Interviewer: The target is an mRNA interferase from a Poribacteria bacterium: MSPKIPNPRRGEVWDINFDPTIGTEIKKTRPAVVLNINSIRHLKIRLVAPITSWNNQYSNKIWVVEIKPDAANGLSHVSGVDTMQMKGVDTTRFLNKRGRLKATDMDEINAAIVAIIDFV

The starting binder is a nanobody, numbered sequentially along its chain: QVQLVESGGGLVQAGGSLRLSCAASGAAISRLDITWFRQAPGKEREFVAAVFTDDGSKTYLPSVKGRFTISRDNAKNTVYLQMSSLKPEDTAVYYCGGWRLGRSGDGDIEVYWGQGTQVTVSS

Folding the sequences together gives this model.
Amino acid sequence: MSPKIPNPRRGEVWDINFDPTIGTEIKKTRPAVVLNINSIRHLKIRLVAPITSWNNQYSNKIWVVEIKPDAANGLSHVSGVDTMQMKGVDTTRFLNKRGRLKATDMDEINAAIVAIIDFV
Amino acid sequence: QVQLVESGGGLVQAGGSLRLSCAASGAAISRLDITWFRQAPGKEREFVAAVFTDDGSKTYLPSVKGRFTISRDNAKNTVYLQMSSLKPEDTAVYYCGGWRLGRSGDGDIEVYWGQGTQVTVSS
């Protein structure tokens, strides 16, 4: 039986296997959001940012975006999108779709990415 | 007004089966992404299963994969969660959540919740 190859779209939240990794890179299977534009979905790679449980210490970190859970995004609790752990991953790392983020959340994530890459 | 109403919960012995229903009104179920969550007393709400309209894909919590099946019946405007081989750890209030894009085109997402249905699995 051939497994179905995932074709994730921008804004979708998926469980992703990040292992193996090195150092302080994100590890294990974690939810993550797809960041890349949909017009390049023919590629076997996706740009993602991991999602972790919210910690009040993140409120002073411009690269962590707070996400409130809802039925659309499939998250269980208040979470943070860690744009400093943004990375390209092979589509075979995508395990389970949970949902997608709303446009306003994606706008905040874009703003965080723009800030940390010093875009002008 | 879109409404989601769950039904089919109850008391069942371990190893038994139940089918939960999530009936939609005010919108076609074929246009809603539907997610089942569950919440046990004192615990956080937990994702259980989802079915998506864009590609028909289905996602399951690993601990229920192979035991639970989500399905959509457009004729009855209902999503089902067929639960088999139930365990005491499956005891929870099960909620149906749904969402779709709003009409404005500005990326708004409309989110709907049911009231929940109790599932109790005795050993």

Where do they meet?

Designer: The nanobody's framework and CDR3 cover a target loop that includes A71 and A72, while CDR2 and CDR3 meet the basic stretch from the target's K97 to K102. All structures and binding effects here come from computation, not measurement. Each variant is compared with the reference, the best design so far.

Interviewer: What does L101E/D106N do in CDR3?

Designer: It is expected to enhance affinity, so it becomes the reference. L101 has no stable contact, whereas E101 forms a salt bridge with the target's R100. Position 106 just grazes the target's A103 either way. The new charge pair is the likely reason, though the substitutions aren't separated.

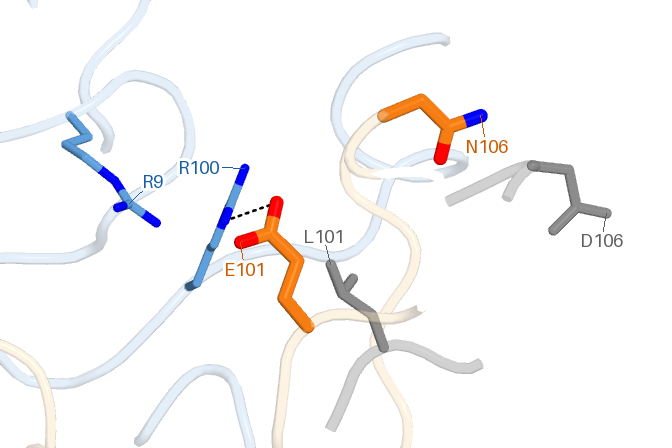
L101E/D106N near the target's R9 and R100, with old side chains gray, new ones orange and target residues blue. Throughout, dashed lines are the polar contacts of just the one model drawn; the discussion ignores those that don't recur across predictions.

Interviewer: And D54T/D108G?

Designer: Predicted binding is much weaker, with no reliable docking arrangement. D54 in CDR2 forms a salt bridge with the target's K97, despite lying near the target's acidic E12, and threonine cannot supply that charge. D108 has no lasting contact, but glycine there might loosen CDR3.

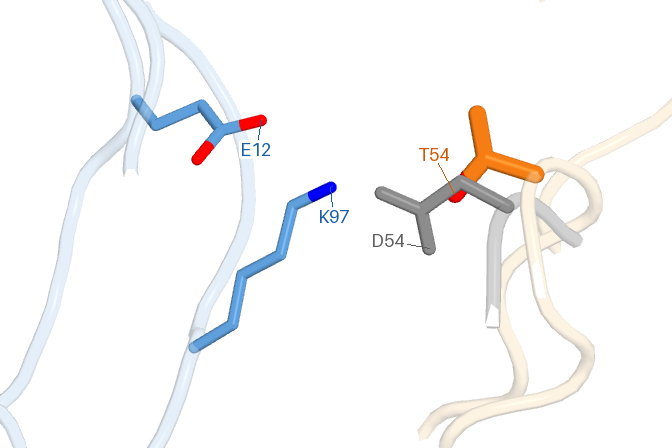
D54T beside the target's E12 and K97.

Interviewer: What about K58T/I109L?

Designer: Predicted affinity is essentially unchanged, and the reference stays. Position 58 in CDR2 makes no persistent contact in either form. In CDR3, I109 rests against the target's A72 and R100, while leucine leans on the target's K102 instead, apparently an even trade.

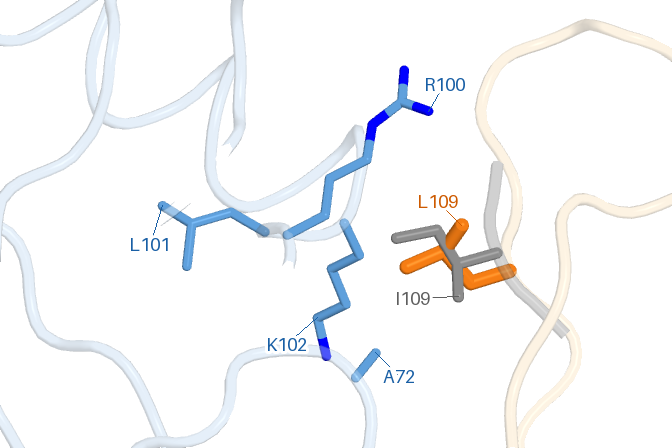
I109L among the target's A72, R100, L101 and K102.

Interviewer: How does T35N/F52V fare?

Designer: It is predicted to bind far more weakly, and its placement is uncertain. The ring of F52 in CDR2 lies across the target's K97, R98 and G99, a span valine probably cannot cover. T35 in CDR1 only brushes the target's A71, but its replacement may matter too.

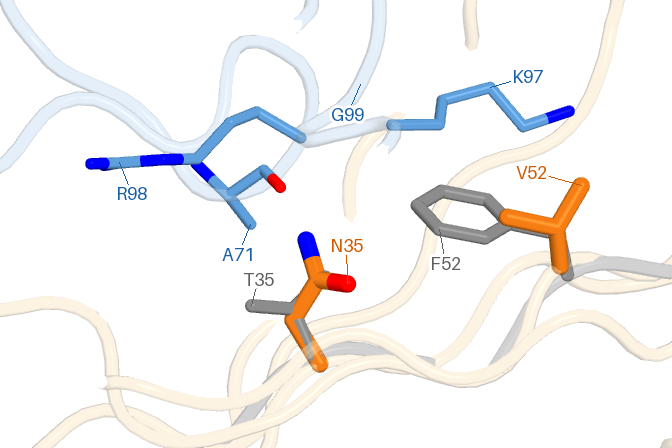
T35N/F52V overlaid on the reference pose, with the target's A71, K97, R98 and G99.

Interviewer: Suppose we take T35V/G107E.

Designer: That is expected to reduce affinity sharply, leaving no dependable binding mode. G107 in CDR3 skims the target's R100, K102 and A103. Glutamate looks suited to those basic neighbors, but the loop may need glycine's small size or flexibility. Valine also removes the hydroxyl of T35, so the cause is unresolved.

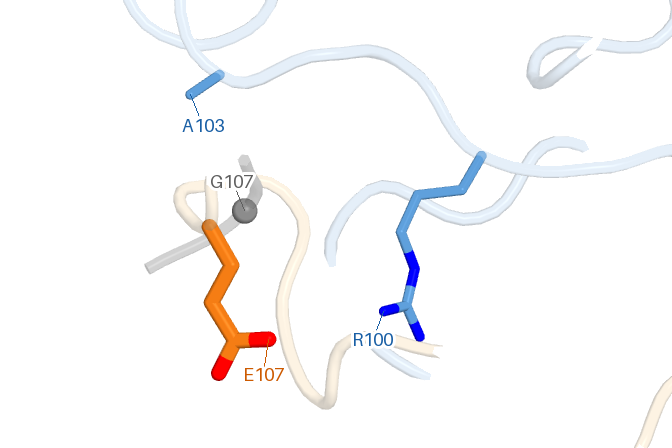
G107E near the target's R100 and A103.

Interviewer: What happens with F52D/G97I?

Designer: The pair is predicted to weaken binding greatly, and no clear pose emerges. Aspartate could complement the target's K97 and R98 in charge, but it gives up the broad face F52 lays against them. Isoleucine adds bulk where the binder's G97, in CDR3, just reaches the target's A71.

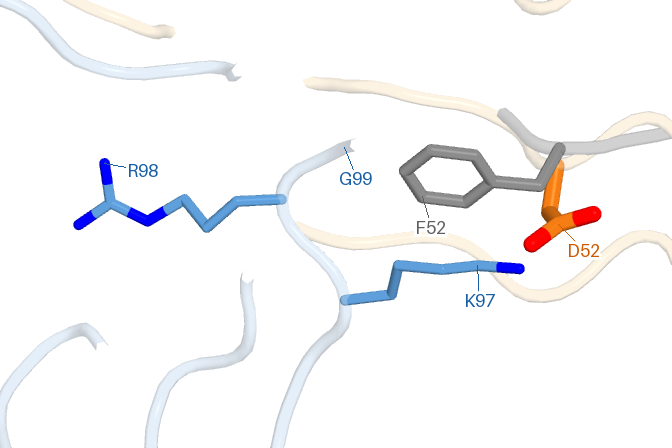
F52D superimposed on the reference pose, beside the target's K97, R98 and G99.

Interviewer: And T59V/G98D?

Designer: Expected affinity falls steeply, with no trustworthy fit. T59 in CDR2 sits against the target's N96 and K97 and hydrogen-bonds to the K97 backbone. Valine has a similar shape but no hydroxyl. Replacing the binder's G98 in CDR3 also puts a charge near the target's nonpolar A71. Either could be costly.

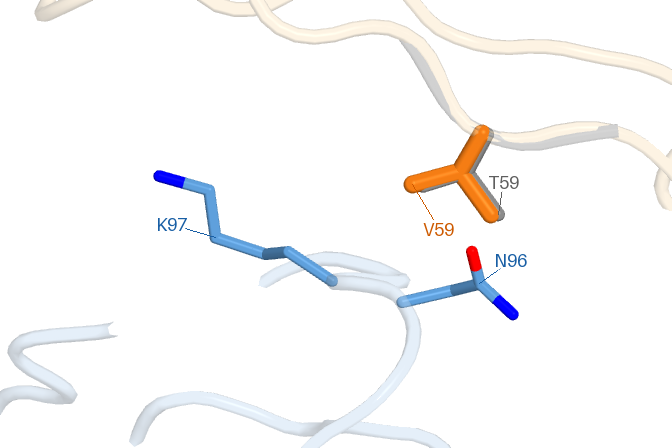
T59V overlaid on the reference pose, with the target's N96 and K97.

Interviewer: How about W99L/D108W, both in CDR3?

Designer: This variant is predicted to bind much more weakly, without a settled orientation. W99 links both parts of the site, touching the target's A71, A72, G99 and R100. Leucine is probably too small to do that, although tryptophan at 108 could also disturb the loop.

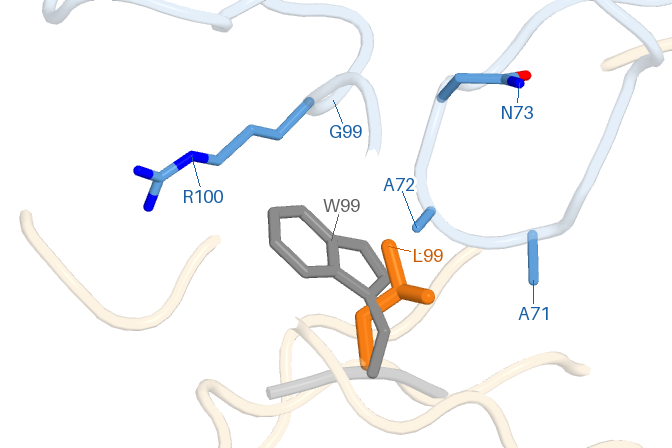
W99L placed on the reference pose, among the target's A71, A72, N73, G99 and R100.

Interviewer: What does F52M/D108G give?

Designer: A large predicted loss of affinity, and no convincing complex. Methionine is hydrophobic but lacks the flat ring that F52 presents to the target's K97 through G99. D108G also appears in an earlier weakened variant, so I can't single out position 52.

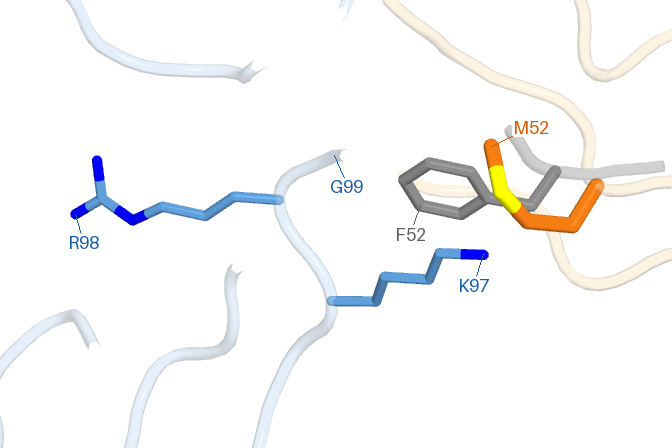
F52M beside the target's K97, R98 and G99.

Interviewer: And E101L/V111I?

Designer: It is predicted to bind about as tightly as the reference, which stays. Leucine trades the salt bridge with the target's R100 for packing against that residue. In CDR3, V111 only grazes the target's A71 and A72, whereas isoleucine settles against its D70 and A72. Added packing may offset the lost charge pair.

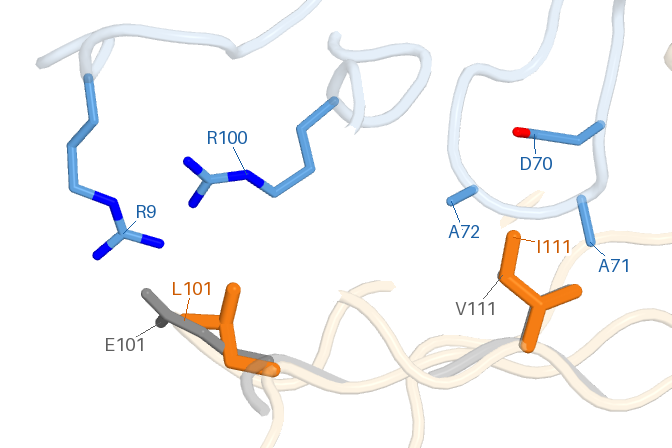
E101L/V111I with the target's R9, D70, A71, A72 and R100.

Interviewer: What about D54E/V111T?

Designer: These substitutions are predicted to strengthen binding, and both enter the reference. E54 keeps the salt bridge to the target's K97 and, being longer, also reaches its R9, though the like charge of E12 remains close. T111 sits more fully against the target's A71 than valine does. Both may contribute.

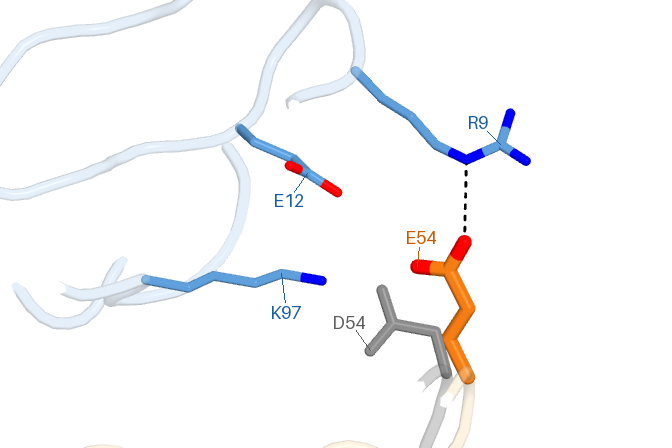
D54E near the target's R9, E12 and K97.

Interviewer: How does G107L/I109A compare?

Designer: It is expected to reduce affinity substantially, and the docking becomes ambiguous. Leucine adds bulk where G107 passes the target's K102 and A103. Alanine likely gives up much of the contact I109 makes with the target's A72 and R100.

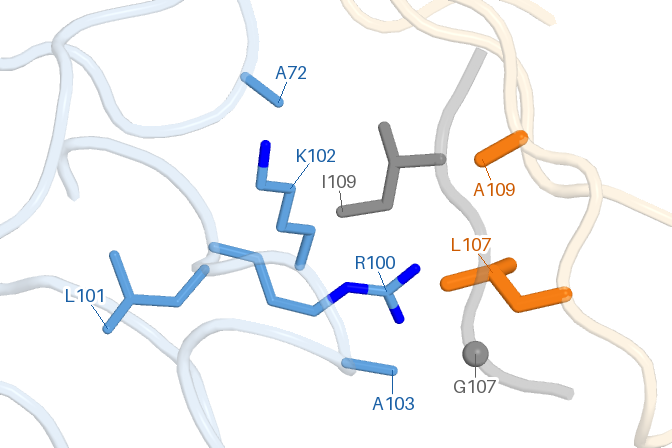
G107L/I109A overlaid on the reference pose, with the target's A72, R100, L101, K102 and A103.

Interviewer: And G98P/G107S?

Designer: Binding is predicted to be far weaker, with no well-defined pose. These binder glycines make only glancing contacts, G98 with the target's A71 and G107 with its K102 and A103. Glycine permits backbone angles that other residues disfavor, so I suspect a change in the shape of CDR3.

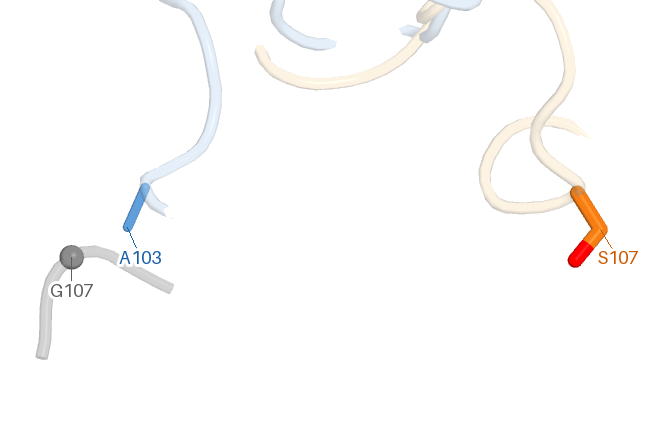
G107S superimposed on the reference pose, near the target's A103.

Interviewer: What does D33N/R103D do?

Designer: It is predicted to bind more tightly and becomes the reference. Neither position 33 in CDR1 nor 103 in CDR3 holds a consistent contact before or after, so contacts don't explain the gain. The pair makes the binder more negative, which might suit this basic site.

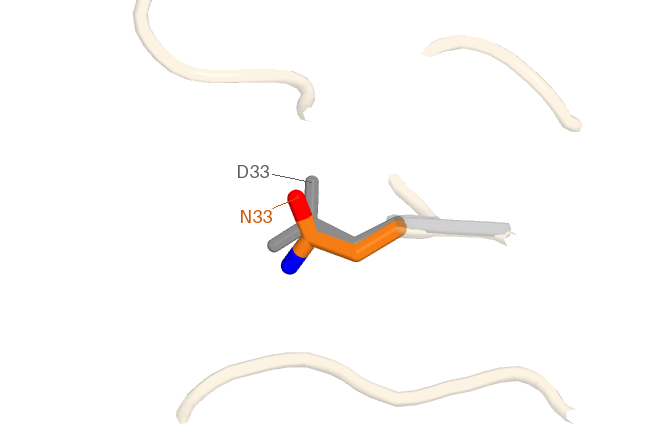
D33N, with no target residue close enough to be drawn.

Interviewer: What about F52D/T111W?

Designer: Predicted affinity drops a long way, and the binder finds no reliable position. Aspartate again removes the ring covering the target's K97 through G99. Tryptophan may also be too large where T111 meets the target's A71.

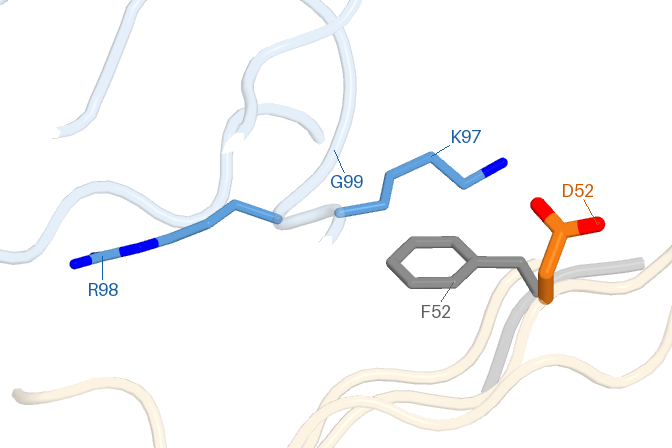
F52D overlaid on the reference pose, with the target's K97, R98 and G99.

Interviewer: And F52R/I109A?

Designer: It is predicted to weaken binding severely, leaving the arrangement unresolved. Arginine replaces the ring with a positive charge beside the target's K97 and R98, while alanine shortens the side chain that reaches its A72 and R100.

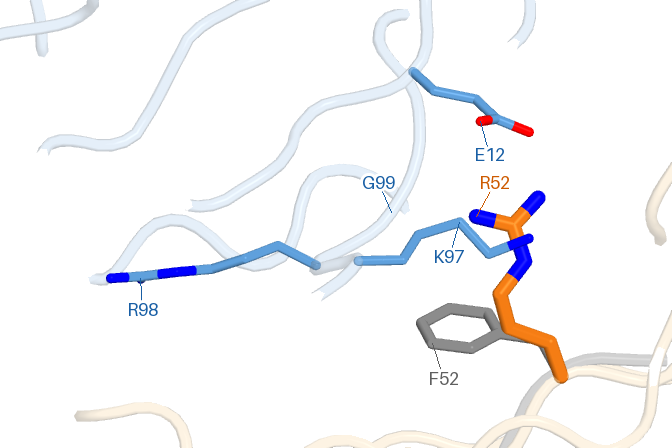
F52R placed on the reference pose, near the target's E12, K97, R98 and G99.

Interviewer: Which design comes out best overall?

Designer: The one carrying D33N/D54E/L101E/R103D/D106N/V111T. It is predicted to bind far more tightly than the starting nanobody, although its modelled interface is only moderately certain.

Its sequence is: QVQLVESGGGLVQAGGSLRLSCAASGAAISRLNITWFRQAPGKEREFVAAVFTEDGSKTYLPSVKGRFTISRDNAKNTVYLQMSSLKPEDTAVYYCGGWREGDSGNGDIETYWGQGTQVTVSS

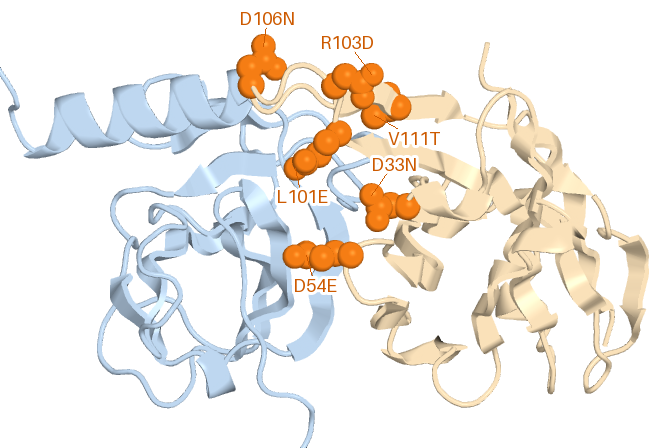
The whole final complex, with the target pale blue, the binder pale orange and side chains that differ from the start as orange spheres.

Interviewer: So what does this target want from a binder?

Designer: The predictions favor aromatic faces with acidic side chains beside them. Binder F52 covers the target's K97 through G99, and W99 spans its A72, G99 and R100. Binder E54 pairs with the target's R9 and K97, E101 pairs with its R100, and T59 hydrogen-bonds to its K97 backbone. Position 109 suits isoleucine or leucine, and 111 a modest branched residue such as threonine. The framework matters too: F37, F47 and W113 lie against the target loop from D70 to S76, and E44 hydrogen-bonds to the target's H77.

They disfavor losing the rings at binder positions 52 and 99, the acid at 54 or the bulk at 109, and replacing T35, T59, D108 or the CDR3 glycines at 97, 98 and 107. Those substitutions all come in pairs, so each warning is an inference, best supported at F52 and G107, where several different replacements accompany large predicted losses.